# Substitutions in a minibinder for an immunity protein 35 domain

The binder covers a surface where a loop bearing leucine, aspartate and tryptophan lies alongside helices with both nonpolar and charged side chains. This surface belongs to the target, an immunity protein 35 domain-containing protein from Streptomycetaceae.

Target sequence: MREQDEALQAAAAFLARSQRDTEPPLAIDTELVRESNGLLIVPYNSVQYLASREAREQLLDCWPILVDLERGDVRFGTLEERHLWKNTSA

Starting binder, 94 residues: SRELRKLMKKALRLLAKIDPDKAKQESEKVAEKKSFSSRLDELGFYQNIVDNMEEFLDRMEAQGLIEDEEALKKLREVLAEMEKKIEEMEAALQ

The predicted pose of the binder on its target:
């Protein structure tokens, strides 16, 4: 994976492929992207929530997307990796 | 886990007092999930909901949108109970 922009594009494409028919439009939250341990941690939510930041628009099933910066693999995070995003300092 | 499913149903009833639309959305998600490929996958599913619901409740409070403070308090207690149970079950996998 050459650049953060390429990694973000991969995360966005992965999100689009993973979106279910019953969900509102989704987008990655570029304001909260961070890097840790060779992983780019990419939160996401509904387009409406990202535009408004109003609590009632927040989707509650948006576990972050992880991009392996060396291998380019893209996937959702796991319980064992929760420490990477649950603590804001991580 | 039968215990986690019971706690989740209780949490969803309390969430309905705070945000009925959100409770409906989460209830549908839980109903669709009849089985898990592993115990760790099950724990991850419930932990994800707990984390996001706690963040949602924090934001609702910050934005002045909580009308039923008793329901909020009870819901946070149920979520804490769920998190404790998840930790116990996760530790048992080692």
């Amino acid at each position: 994976m050459r650049e953060q922009d390429e990694a973000l594009q991969a995360a966005a494409a992965f999100l689009a492929r993973s979106q279910r028919d019953t969900e509102p439009p989704l987008a990655i939250d570029t304001e909260l992207v961070r890097e840790s341990n060779g992983l780019l941690i990419v939160p996401y939510n509904s387009v409406q929530y990202l535009a408004s930041r109003e609590a009632r628009e927040q989707l509650l099933d948006c576990w972050p997307i992880l991009v392996d910066l060396e291998r380019g693999d893209v996937r959702f995070g796991t319980l064992e990796e929760r420490h990477l995003w649950k603590n804001t300092s991580a | 886990s039968r215990e986690l499913r019971k706690l989740m149903k209780k949490a969803l009833r309390l969430l309905a007092k705070i945000d009925p639309d959100k409770a409906k959305q989460e209830s549908e998600k839980v109903a669709e999930k009849k089985s898990f490929s592993s115990r760790l996958d099950e724990l991850g599913f419930y932990q994800n909901i707990v984390d996001n619901m706690e963040e949602f409740l924090d934001r609702m409070e910050a934005q002045g949108l909580i009308e039923d403070e008793e329901a909020l308090k009870k819901l946070r207690e149920v979520l804490a109970e769920m998190e404790k149970k998840i930790e116990e079950m996760e530790a048992a996998l080692q």

Each trial changes the incumbent, the best design so far, and is compared with it. All structures and binding effects are computed, and confirming them would take experiments.

## R to E at position 59

What's the likely effect of R to E at position 59? Likely a gain in binding. In the binder's third helix, glutamate keeps arginine's contact with target A55 but gives up hydrogen bonds to target Y49 and Q58 and packing against Y49. Those losses do not explain the gain. E59 is carried forward.

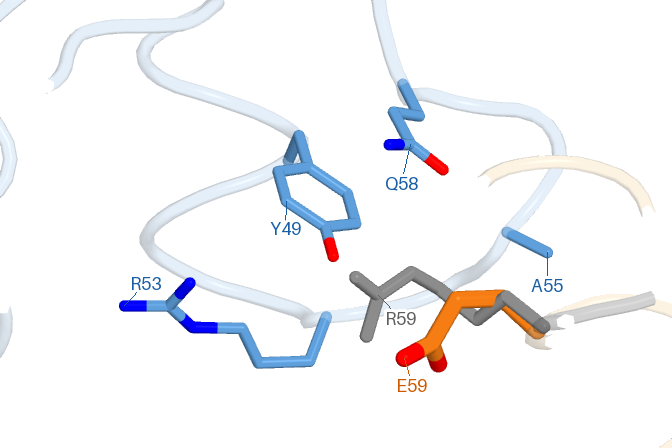
R to E at position 59, with the old side chain gray, the new one orange, and target Y49, R53, A55 and Q58 blue. Only one of the repeated predictions is pictured each time, with dashes for its possible hydrogen bonds; the description keeps to bonds found in a majority of the models.

## Q to G at position 47

Would the variant with Q to G at position 47 bind less well than the incumbent? Yes, weaker binding is predicted. Glutamine lies against target W63, L79 and R82, whereas glycine offers only a backbone hydrogen bond to R82. Removing the side chain probably leaves a gap and may loosen the third helix. Q47 stays.

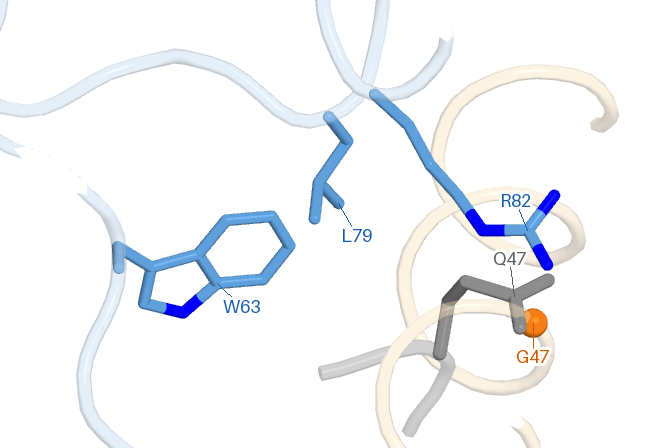
Q to G at position 47, with target W63, L79 and R82.

## E to I at position 83

Would E to I at position 83 hurt how this binder sticks to the target? Yes, it's predicted to hurt. This fourth-helix glutamate forms a salt bridge with target R82, while isoleucine finds no lasting contact. The lost charge pair is the likely cost, and E83 stays.

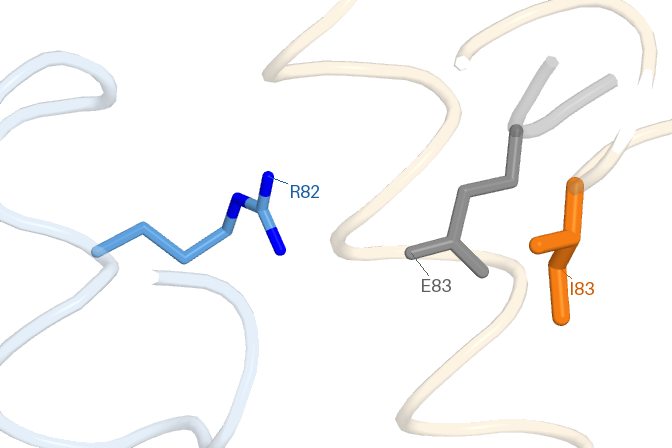
E to I at position 83, with target R82.

## E to F at position 26

What's the likely effect of E to F at position 26? Likely no real change. In the second helix, phenylalanine keeps the contact with target L60 and also reaches D61. Binder N52 loses its hydrogen bond to the target backbone, perhaps offsetting contacts gained here and elsewhere. The incumbent stands.

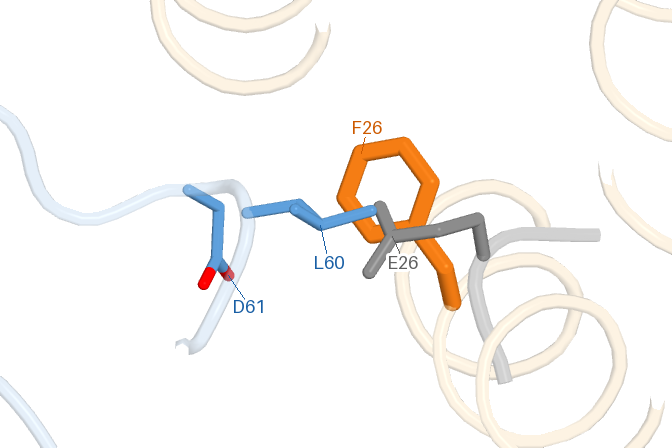
E to F at position 26, with target L60 and D61.

## N to S at position 48

Would the variant with N to S at position 48 bind less well? Yes, it is expected to. Asparagine, in the third helix, touches target D61 and W63. Serine reaches only W63 and may be too small to fill the space, so it is dropped.

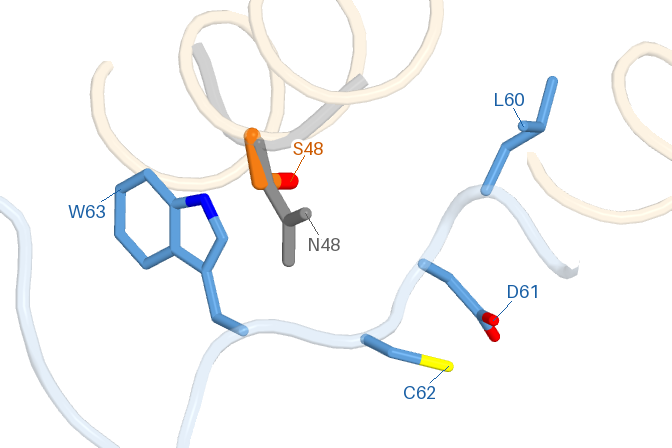
N to S at position 48, with target L60 through W63.

## N to M at position 48

Would N to M at position 48 hurt binding? No, it is predicted to help. Methionine meets the same target residues, D61 and W63, but its nonpolar side chain plausibly suits the tryptophan ring better than an amide does. M48 joins the incumbent.

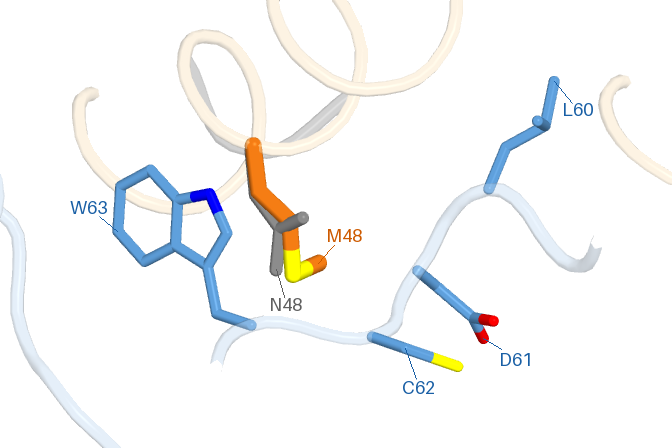
N to M at position 48, with target L60 through W63.

## E to I at position 59, Q to V at position 63

What's the likely effect of E to I at position 59 with Q to V at position 63? Likely a large loss in binding. Both original residues touch target A55, and binder Q63 hydrogen bonds to the target backbone at R53 and A55. The variant cannot be placed reliably, so its contacts are unknown. Valine's side chain cannot hydrogen bond, and both β-branched replacements may strain the helix, but neither is tested alone. Both are dropped.

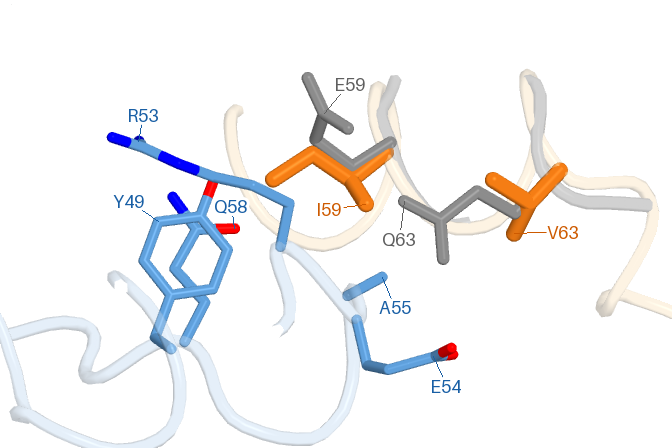
E to I at position 59 and Q to V at position 63, overlaid on the earlier design's pose, with target Y49, R53 and A55.

## K to I at position 29, F to L at position 56

Would the variant with K to I at position 29 and F to L at position 56 bind less well? Yes, a loss is predicted. Isoleucine still touches target D61 but forfeits lysine's salt bridge to it. Leucine meets target A55 and L60 as phenylalanine does, with less bulk. Either substitution could be responsible, and neither is kept.

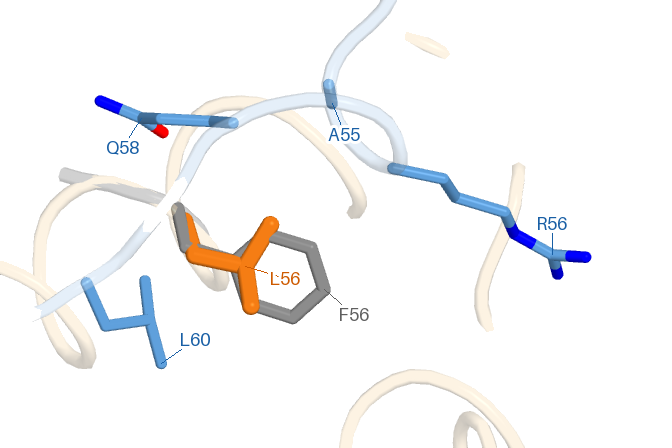
F to L at position 56, with target A55, R56, Q58 and L60.

## N to W at position 52, M to F at position 53

Would N to W at position 52 with M to F at position 53 hurt binding? Yes, the pair is predicted to hurt. Both positions still touch target L60. Tryptophan spreads over target D61, C62 and W63 but loses asparagine's hydrogen bond to the L60 backbone, and binder D19 loses its salt bridge with target R56. The larger rings may crowd the loop. The incumbent stands.

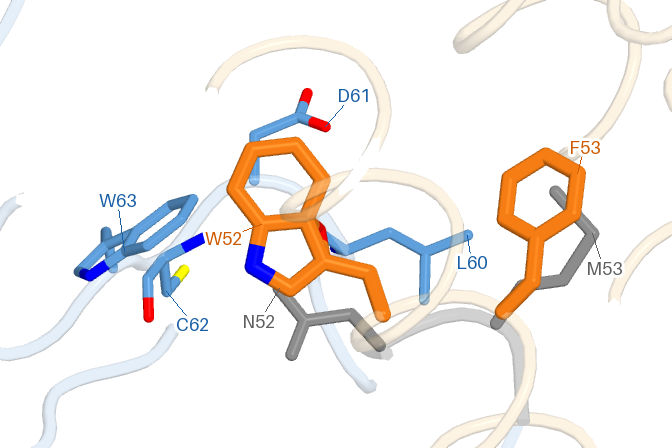
N to W at position 52 and M to F at position 53, with target L60 through W63.

## N to T at position 52

What's the likely effect of N to T at position 52? Likely no real change. Threonine preserves the contact with target L60 and the hydrogen bond to its backbone, which apparently suffices even though binder D19 loses its salt bridge. N52 stays.

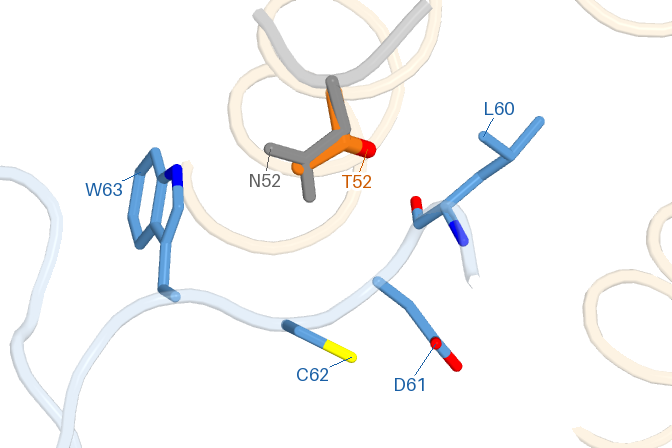
N to T at position 52, with target L60 through W63.

## L to H at position 40

Would the variant with L to H at position 40 bind less well? No, it is expected to bind about as well. Both side chains rest against target E80, and histidine adds a hydrogen bond to it. That bond may only repay the cost of displacing water. L40 stays.

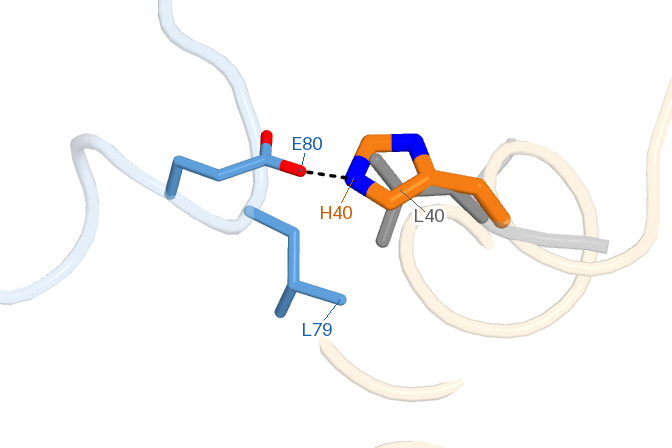
L to H at position 40, with target L79 and E80.

## E to R at position 59

Would E to R at position 59 hurt binding? No, it is predicted to help. Arginine keeps the contact with target A55 and regains its packing and hydrogen bond with target Y49. This reverses the first trial, yet both directions come out ahead. The binder now carries M48, but the contacts do not explain the disagreement. R59 is carried forward.

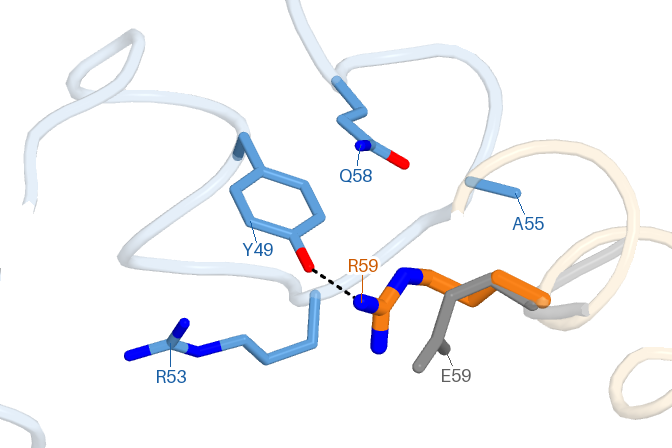
E to R at position 59, with target Y49, R53, A55 and Q58.

## K to R at position 29

What's the likely effect of K to R at position 29? Likely a large loss in binding. From the second helix, both side chains touch target D61 and form a salt bridge with it, so the contacts leave the loss unexplained. K29 stays.

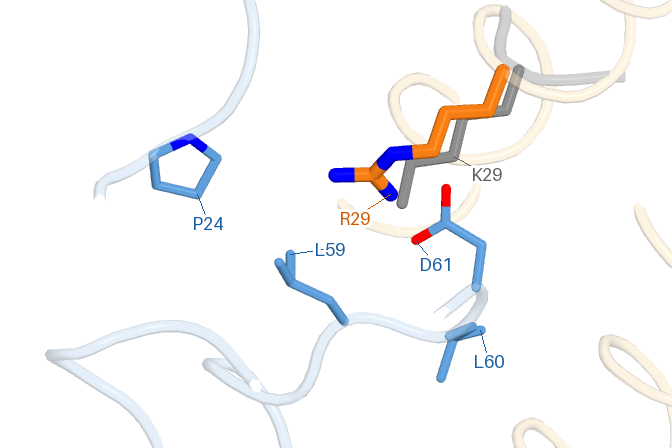
K to R at position 29, with target P24, L59, L60 and D61.

## Q to M at position 47, E to F at position 90

Would the variant with Q to M at position 47 and E to F at position 90 bind less well? No, it is predicted to bind better. Methionine keeps glutamine's contacts with target W63, L79 and R82, while phenylalanine, in the fourth helix, retains target L79 and adds E80. More nonpolar cover around L79 may be the benefit, though the separate contributions are unknown. Both join the incumbent.

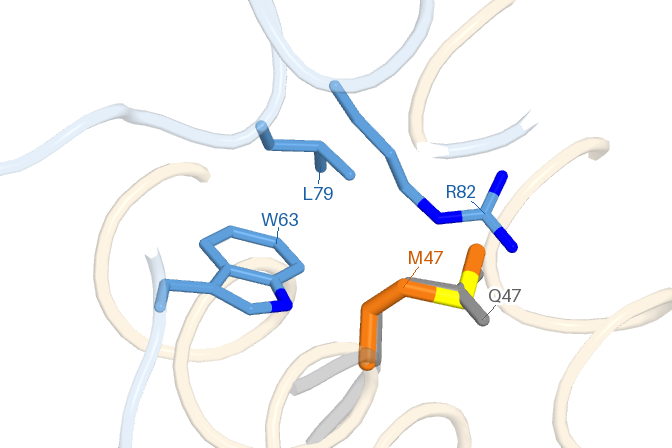
Q to M at position 47, with target W63, L79 and R82.

## K to R at position 29, alongside M47 and F90

Would K to R at position 29 hurt binding in this incumbent? Yes, it's predicted to hurt badly. The salt bridge with target D61 persists, but arginine sits near the positive charge of target R20, and binder K22 and L65 lose touch with target R56. Repulsion may contribute, although the earlier loss occurs without that close approach. K29 stays.

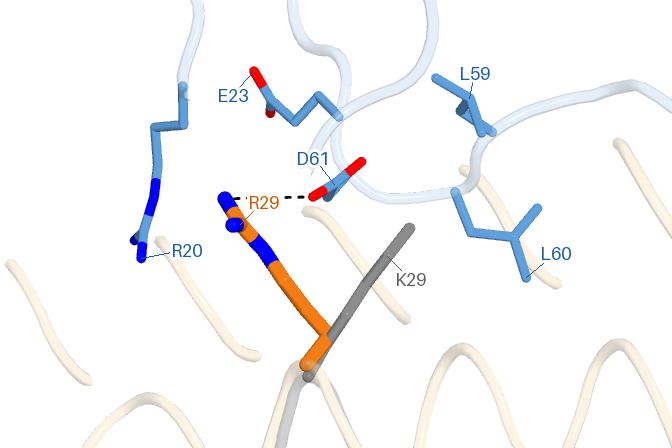
K to R at position 29, with target R20, E23 and D61.

## E to V at position 26, M to V at position 48

What's the likely effect of E to V at position 26 with M to V at position 48? Likely a gain in binding. Position 26 still meets target L60, position 48 still meets target D61, C62 and W63, and binder N52 now reaches C62. Compact side chains may fit the loop better, or removing a negative charge near D61 may help. The effects cannot be separated, and both substitutions are kept.

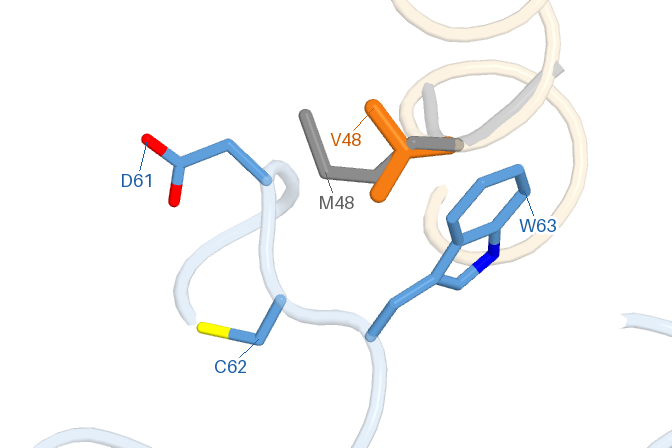
M to V at position 48, with target D61, C62 and W63.

## Which design ranks best?

The design with V26, M47, V48 and F90, and the starting arginine at position 59, is predicted to bind far better than the start.

Its sequence: SRELRKLMKKALRLLAKIDPDKAKQVSEKVAEKKSFSSRLDELGFYMVIVDNMEEFLDRMEAQGLIEDEEALKKLREVLAEMEKKIEEMFAALQ

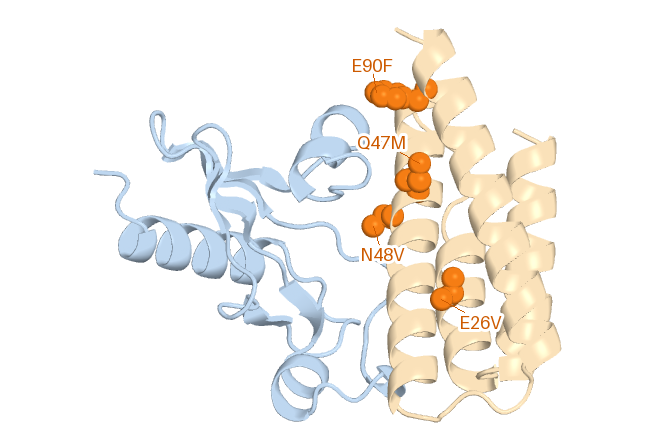
The final complex, with the target pale blue, the binder pale orange, and side chains that differ from the start as orange spheres.

## What does this target want from a binder?

The predictions favor nonpolar side chains against target L60, W63 and L79. Binder position 48 gives the clearest evidence, with methionine beating asparagine and serine falling short. M47 with F90, and V26 with V48, are supported as pairs. Binder F56 covers target A55 and L60.

Around that core, they favor lysine at binder position 29 for target D61, glutamate at 83 for target R82, and a small hydrogen-bonding residue at 52. The best design also pairs binder D19 with target R56 and binder D51 with target R82 and K86, though neither position is varied. Position 40 accepts leucine or histidine, and the preference at 59 is unsettled.

The predictions argue most strongly against arginine at 29 and the combination of I59 and V63. They also disfavor glycine at 47, isoleucine at 83, I29 with L56, and bulky rings at 52 and 53 together.